User: How can a helical binder cover exposed hydrophobic strands while also satisfying the acidic side chains around them? The target is a bacterial GIY-YIG domain-containing protein.

Target: MGKTYFVYILASRKYGALYIGVTNDLVGRVYTHREELVRGQTSRYHIHSLVYFEVFEDIDEAILREKRLKKWRRAWKIELIEQGNPEWTDLYPELAAHW

Starting minibinder: SEELTEEEEALSKKLMKKVMKAFKDPKAFFDILPKALAKQRKAGMSWAKQMKFLKEANAERRRLLQ

A model of the two together, with the target as the first chain:
Amino acid sequence: MGKTYFVYILASRKYGALYIGVTNDLVGRVYTHREELVRGQTSRYHIHSLVYFEVFEDIDEAILREKRLKKWRRAWKIELIEQGNPEWTDLYPELAAHW
Amino acid sequence: SEELTEEEEALSKKLMKKVMKAFKDPKAFFDILPKALAKQRKAGMSWAKQMKFLKEANAERRRLLQ
């Protein structure tokens, strides 16, 4: 019924390059990054592992969160990831199998 | 690592009941599960607490389907 939106973080490896995005289709969007179907920062630096996401029911709130996270210091982004994913496990395979 | 507050525990139990009612229908289950995470975030629950809920919901669904 209601739509959901995702603010997510991709990493090239543990402590590697980070990319932050927002989407209404997490599995589909991460798939395009992993297959390098969109030219940009993630394809240039091979930033493909899904290491963090937040779920929203309000699109404006998600867009605002994405903008704020993009301005965060790298150390704060790393702390956020490690809060619930300390090993930087790629979350995509399990989500793609079910979501 | 941090313990749930009474309010967080009550919310999470309510959400888990709703999610688990859909355990046999994967389309419904995986539609409602992200919405439950969104409600936990809105209530101020940490990413760690949300990921614990997600893992518990998936594990319980797998147990019930055996």
């Amino acid at each position: 019924m209601g739509k959901t939106y995702f603010v997510y973080i991709l990493a090239s490896r543990k402590y590697g390059a980070l990319y932050i995005g927002v989407t209404n289709d997490l599995v589909g969007r991460v798939y395009t990054h992993r297959e390098e179907l969109v030219r940009g920062q993630t394809s240039r630096y091979h930033i493909h592992s899904l290491v963090y996401f937040e779920v929203f029911e309000d699109i404006d709130e998600a867009i605002l969160r994405e903008k704020r996270l993009k301005k965060w210091r790298r150390a704060w982004k790393i702390e956020l990831i490690e809060q619930g994913n300390p090993e930087w496990t790629d979350l995509y395979p399990e989500l793609a199998a079910h979501w | 690592s941090e313990e749930l507050t009474e309010e967080e525990e009550a919310l999470s139990k309510k959400l888990m009941k709703k999610v688990m009612k859909a355990f046999k229908d994967p389309k419904a289950f995986f539609d409602i599960l992200p919405k439950a995470l969104a409600k936990q975030r809105k209530a101020g629950m940490s990413w760690a607490k949300q990921m614990k809920f997600l893992k518990e919901a998936n594990a319980e669904r797998r147990r019930l389907l055996q």

Model: It has to shield nonpolar surface from water without leaving buried polar groups unpaired. All structures and effects here come from calculation, with no experimental measurement. Each mutant is compared with the parent, the best design so far.

User: What does W47->Y do in the binder's third helix?

Model: Predicted affinity falls sharply. W47 rests against target Y52, F53, Q83, G84 and L91, whereas the mutant has no reliable placement. Tyrosine's hydroxyl may be poorly accommodated in this largely nonpolar patch.

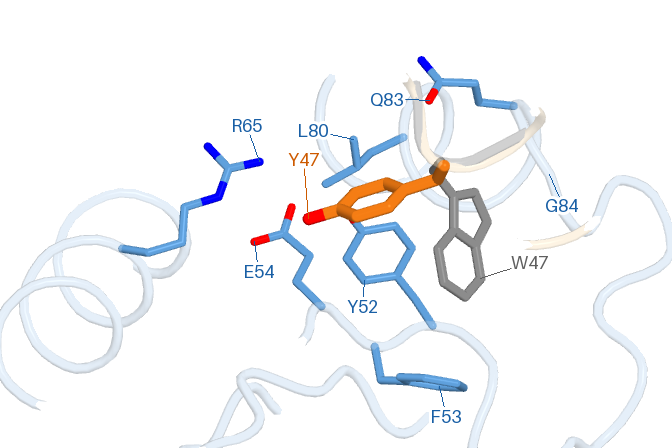
W47->Y overlaid on the parent's pose near target Y52, F53 and Q83, with the old side chain gray, the new orange and target residues blue. The close-ups each come from a single predicted structure, whose polar contacts are dashed; the description keeps to bonds found in a majority of the models.

User: And W47->Q with A48->G?

Model: The pair comes out far behind in the prediction. Q47 keeps only target Y52, and G48 merely grazes target G84 where alanine met Q83. New helix 3 contacts with target L91, E94 and L95 apparently cannot compensate.

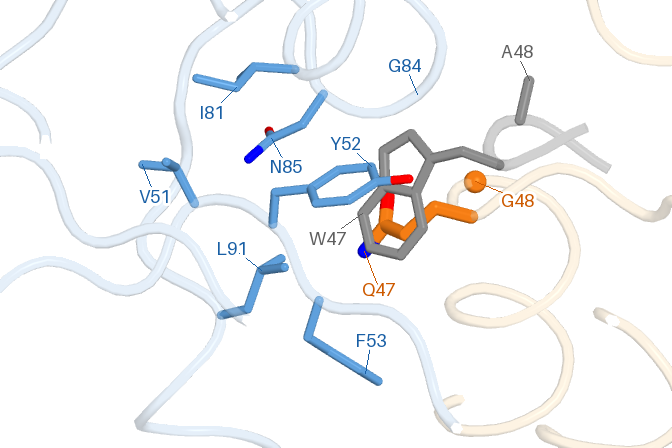
W47->Q and A48->G near target Y52, F53 and G84.

User: What about R41->Y in helix 2 with S46->D in the loop?

Model: This is predicted to be severely damaging, with no dependable binding arrangement. R41 hydrogen-bonds to the target's V55 backbone, lies against F56 and pairs with E61, while S46 skims target Q83. Losing the salt bridge and adding negative charge could both hurt on an acidic surface.

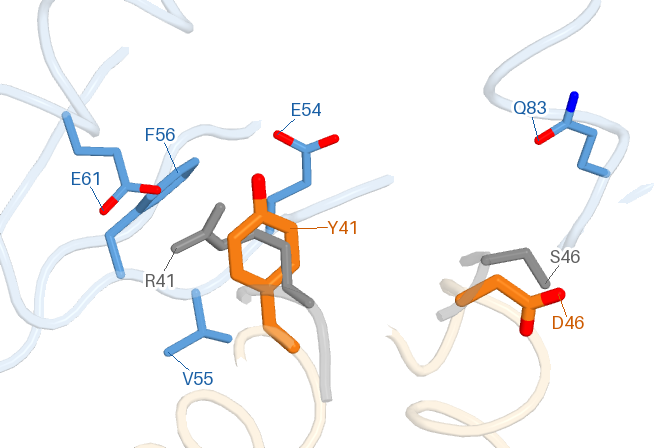
R41->Y and S46->D with target V55, F56, E61 and Q83.

User: Suppose L33->W accompanies W47->Y?

Model: Computed binding goes down steeply, and the complex is uncertain. L33, in helix 2, only brushes target W99, and enlarging it fails to rescue the tyrosine substitution.

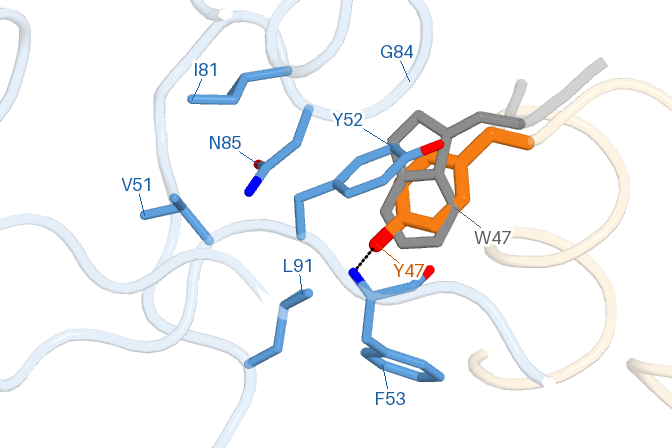
W47->Y near target Y52, F53 and L91.

User: How does L37->K fare?

Model: It is expected to reduce affinity greatly. L37, in helix 2, covers target F53 and V55, and the mutant cannot be placed with confidence. Burying a charge on those hydrophobic strand residues is probably costly.

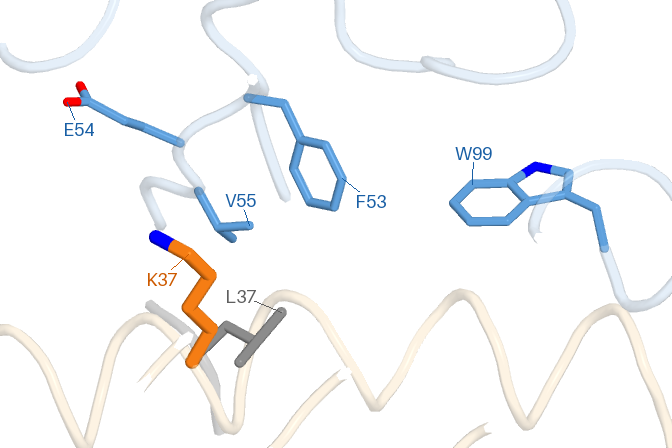
L37->K beside target F53 and V55.

User: What happens with S46->L?

Model: Predicted affinity rises, and this mutant becomes the parent. Leucine settles against target Q83, which serine hardly reaches, although binder L37 loses target F53. The larger side chain plausibly buries more of the glutamine's methylene groups.

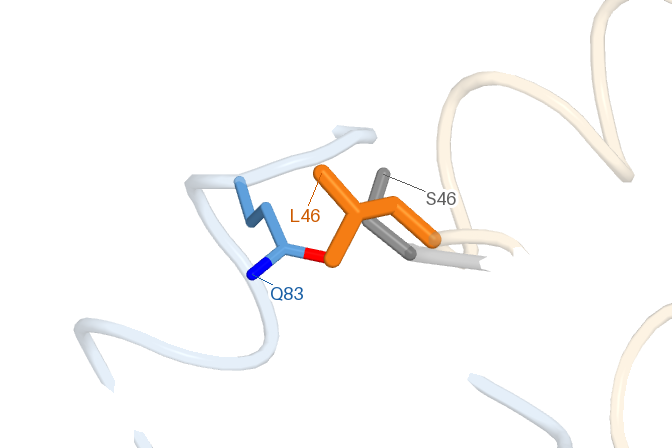
S46->L beside target Q83.

User: And L46->F with W47->H?

Model: Together they are predicted to be highly damaging, leaving no credible pose. In the parent, L46 meets target Q83, while W47 contacts target Y52, G84, N85 and L91 and hydrogen-bonds to the F53 backbone. Histidine may be too polar here, though phenylalanine could also contribute.

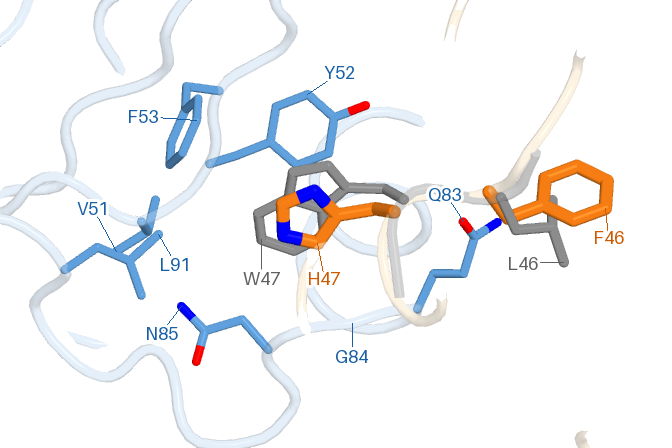
L46->F and W47->H overlaid on the parent's pose near target Y52, F53 and Q83.

User: What does K35->R change?

Model: It is predicted to be tolerated, with about the same affinity, so K35 stays. Both helix 2 side chains hydrogen-bond to the target's G2 backbone. Arginine trades packing on target T4 for G2 and forms a salt bridge with E57, yet that pairing brings no evident benefit.

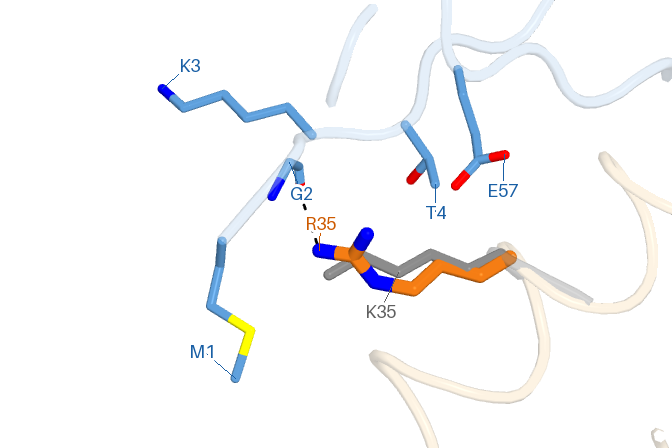
K35->R near target G2, T4 and E57.

User: How about R41->F?

Model: Predicted affinity drops heavily, and no trustworthy pose emerges. Phenylalanine can reproduce neither arginine's hydrogen bond to target V55 nor its salt bridge with E61. As with tyrosine, a ring seems a poor replacement for the charged guanidinium.

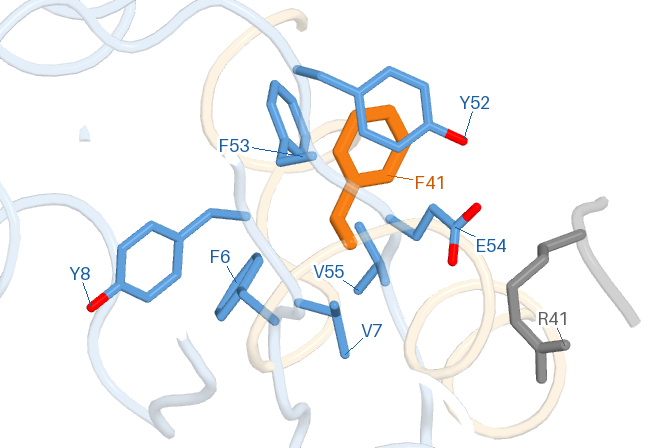
R41->F overlaid on the parent's pose near target F53, E54 and V55.

User: What follows from W47->L with K55->R?

Model: This mutant comes out ahead in the prediction, and both substitutions carry forward. L47 retains target Y52 and F53 but gives up tryptophan's hydrogen bond. Further along helix 3, R55 forms a salt bridge with target E94, where lysine has no lasting contact. Binder L37, R41 and M51 gain target W99, E54 and E94 respectively, while binder K42 loses target E61. Neither substitution can be credited alone.

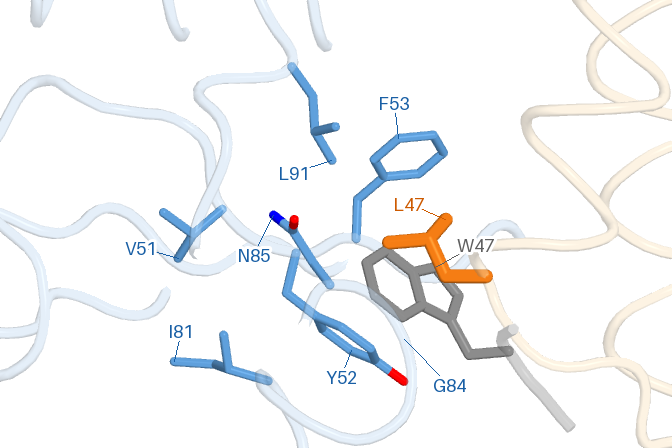
W47->L near target Y52 and F53.

User: And K39->L in helix 2?

Model: Computed binding goes far down. K39 pairs with target E57, whereas leucine finds no steady partner, and binder M51 also loses target E94. The charge pair appears important.

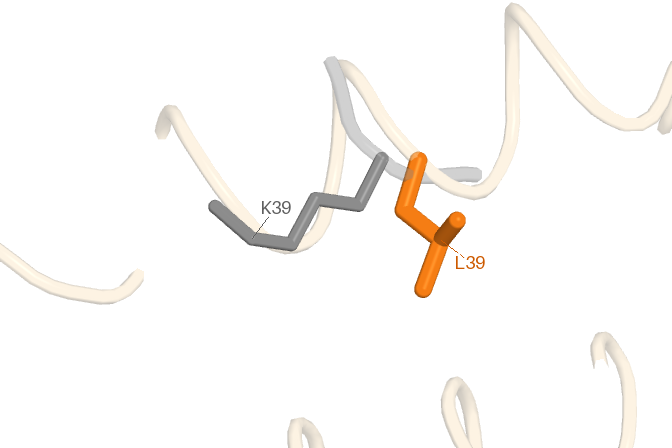
K39->L, with the parent overlaid on the mutant's pose.

User: What about R55->F with N58->M?

Model: A large fall in affinity is predicted, with the binder's placement unresolved. R55 pairs with target E94, and N58, also in helix 3, touches target H98. Removing the salt bridge is a plausible cause, but methionine's effect is not separated.

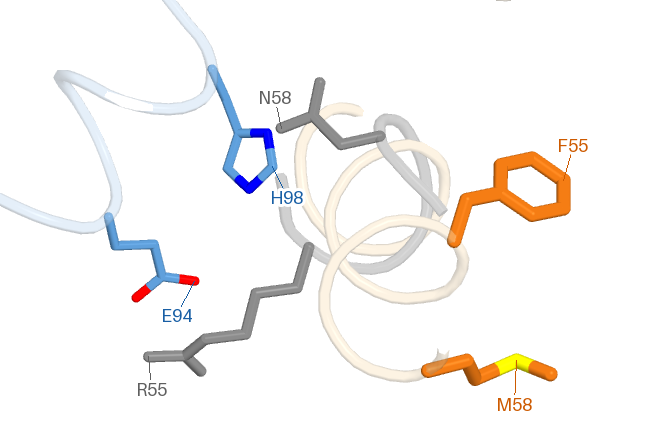
R55->F and N58->M overlaid on the parent's pose near target E94 and H98.

User: How do P34->M and N58->K fare?

Model: They are predicted to be advantageous, giving a new parent. In helix 2, P34 touches target T4, F6 and W99, while M34 concentrates on F6. K58 exchanges target H98 for W99 and a hydrogen bond to the E94 backbone. Binder F29 and R61 also gain contacts with target W99, while binder L37 shifts from W99 to F53, and binder F30 and K35 lose target H98 and E57 respectively. The joint benefit may reflect better enclosure of W99.

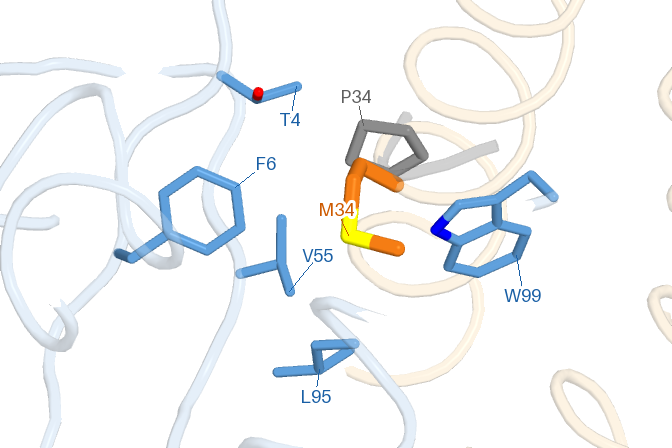
P34->M near target T4, F6 and W99.

User: And K27->V with M34->V?

Model: The mutant lands far behind in the prediction and lacks a convincing pose. K27, in helix 2, has no persistent target contact, while M34 leans on target F6. Short, branched valine may fit that spot poorly, though either substitution could be responsible.

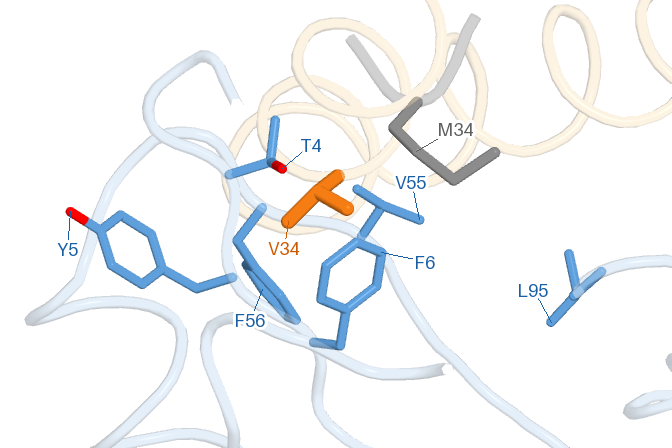
M34->V overlaid on the parent's pose near target T4, F6 and V55.

User: What about D31->I with K39->H?

Model: These are expected to reduce affinity substantially. I31, in helix 2, loses aspartate's contact with target M1. H39 scarcely reaches target E57, which binder A38 also loses. Mostly neutral histidine probably cannot replace lysine's charge, consistent with the leucine mutant.

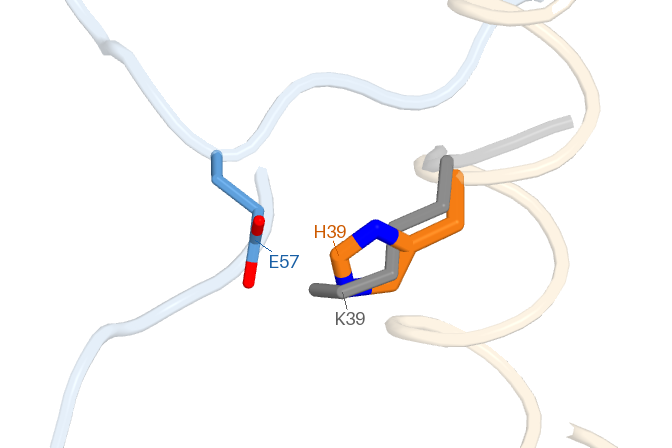
K39->H beside target E57.

User: What do L37->Y and R61->K do?

Model: Predicted affinity falls a long way, and the binding geometry is uncertain. L37 sits on target F53 and V55, while R61, in helix 3, lies against target W99 and hydrogen-bonds to its backbone. Tyrosine may bring unwelcome bulk and polarity, and lysine may miss arginine's bond.

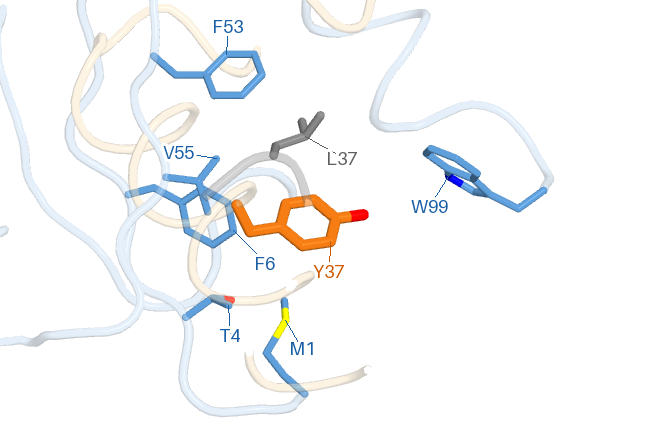
L37->Y overlaid on the parent's pose near target F53, V55 and W99.

User: And K27->Y with K39->H?

Model: Computed binding goes down drastically, without a reliable pose. K27 has no stable target contact to lose, so suspicion falls on losing K39's salt bridge to target E57, although tyrosine may contribute.

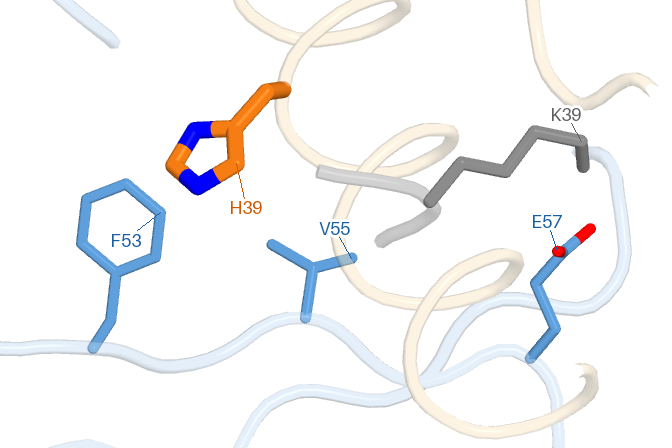
K39->H overlaid on the parent's pose near target F53, V55 and E57.

User: Which design is best overall?

Model: The one carrying P34->M, S46->L, W47->L, K55->R and N58->K is far ahead of the start in the prediction, with a confidently modelled interface.

Its sequence: SEELTEEEEALSKKLMKKVMKAFKDPKAFFDILMKALAKQRKAGMLLAKQMKFLREAKAERRRLLQ

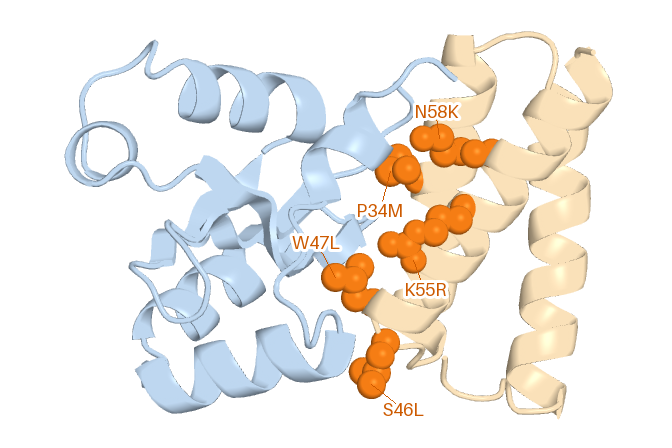
The final complex, with the target pale blue, the binder pale orange and the substituted side chains as orange spheres.

User: What does this target want from a binder?

Model: The predictions favor a nonpolar center bordered by positive charges. Binder M34, L37, L47 and M51 cover the target's strand residues F6, Y52, F53 and V55, and binder L46 adds packing against target Q83. Binder K39, R41 and R55 pair with target E57, E61 and E94 respectively. Binder F29, F30, L33 and L54 surround target W99, while the long side chains of binder K58 and R61 donate hydrogen bonds to the target backbone nearby.

Single substitutions most directly support leucine at binder positions 37 and 46, lysine at 39 and arginine at 41; the choices at 34, 47, 55 and 58 rest on paired changes. The predictions disfavor removing the charge at 39 or 41, placing lysine at 37 or putting tyrosine at 47. With less certainty, they also argue against glutamine or histidine at 47, tyrosine at 37, valine at 34 and phenylalanine at 55.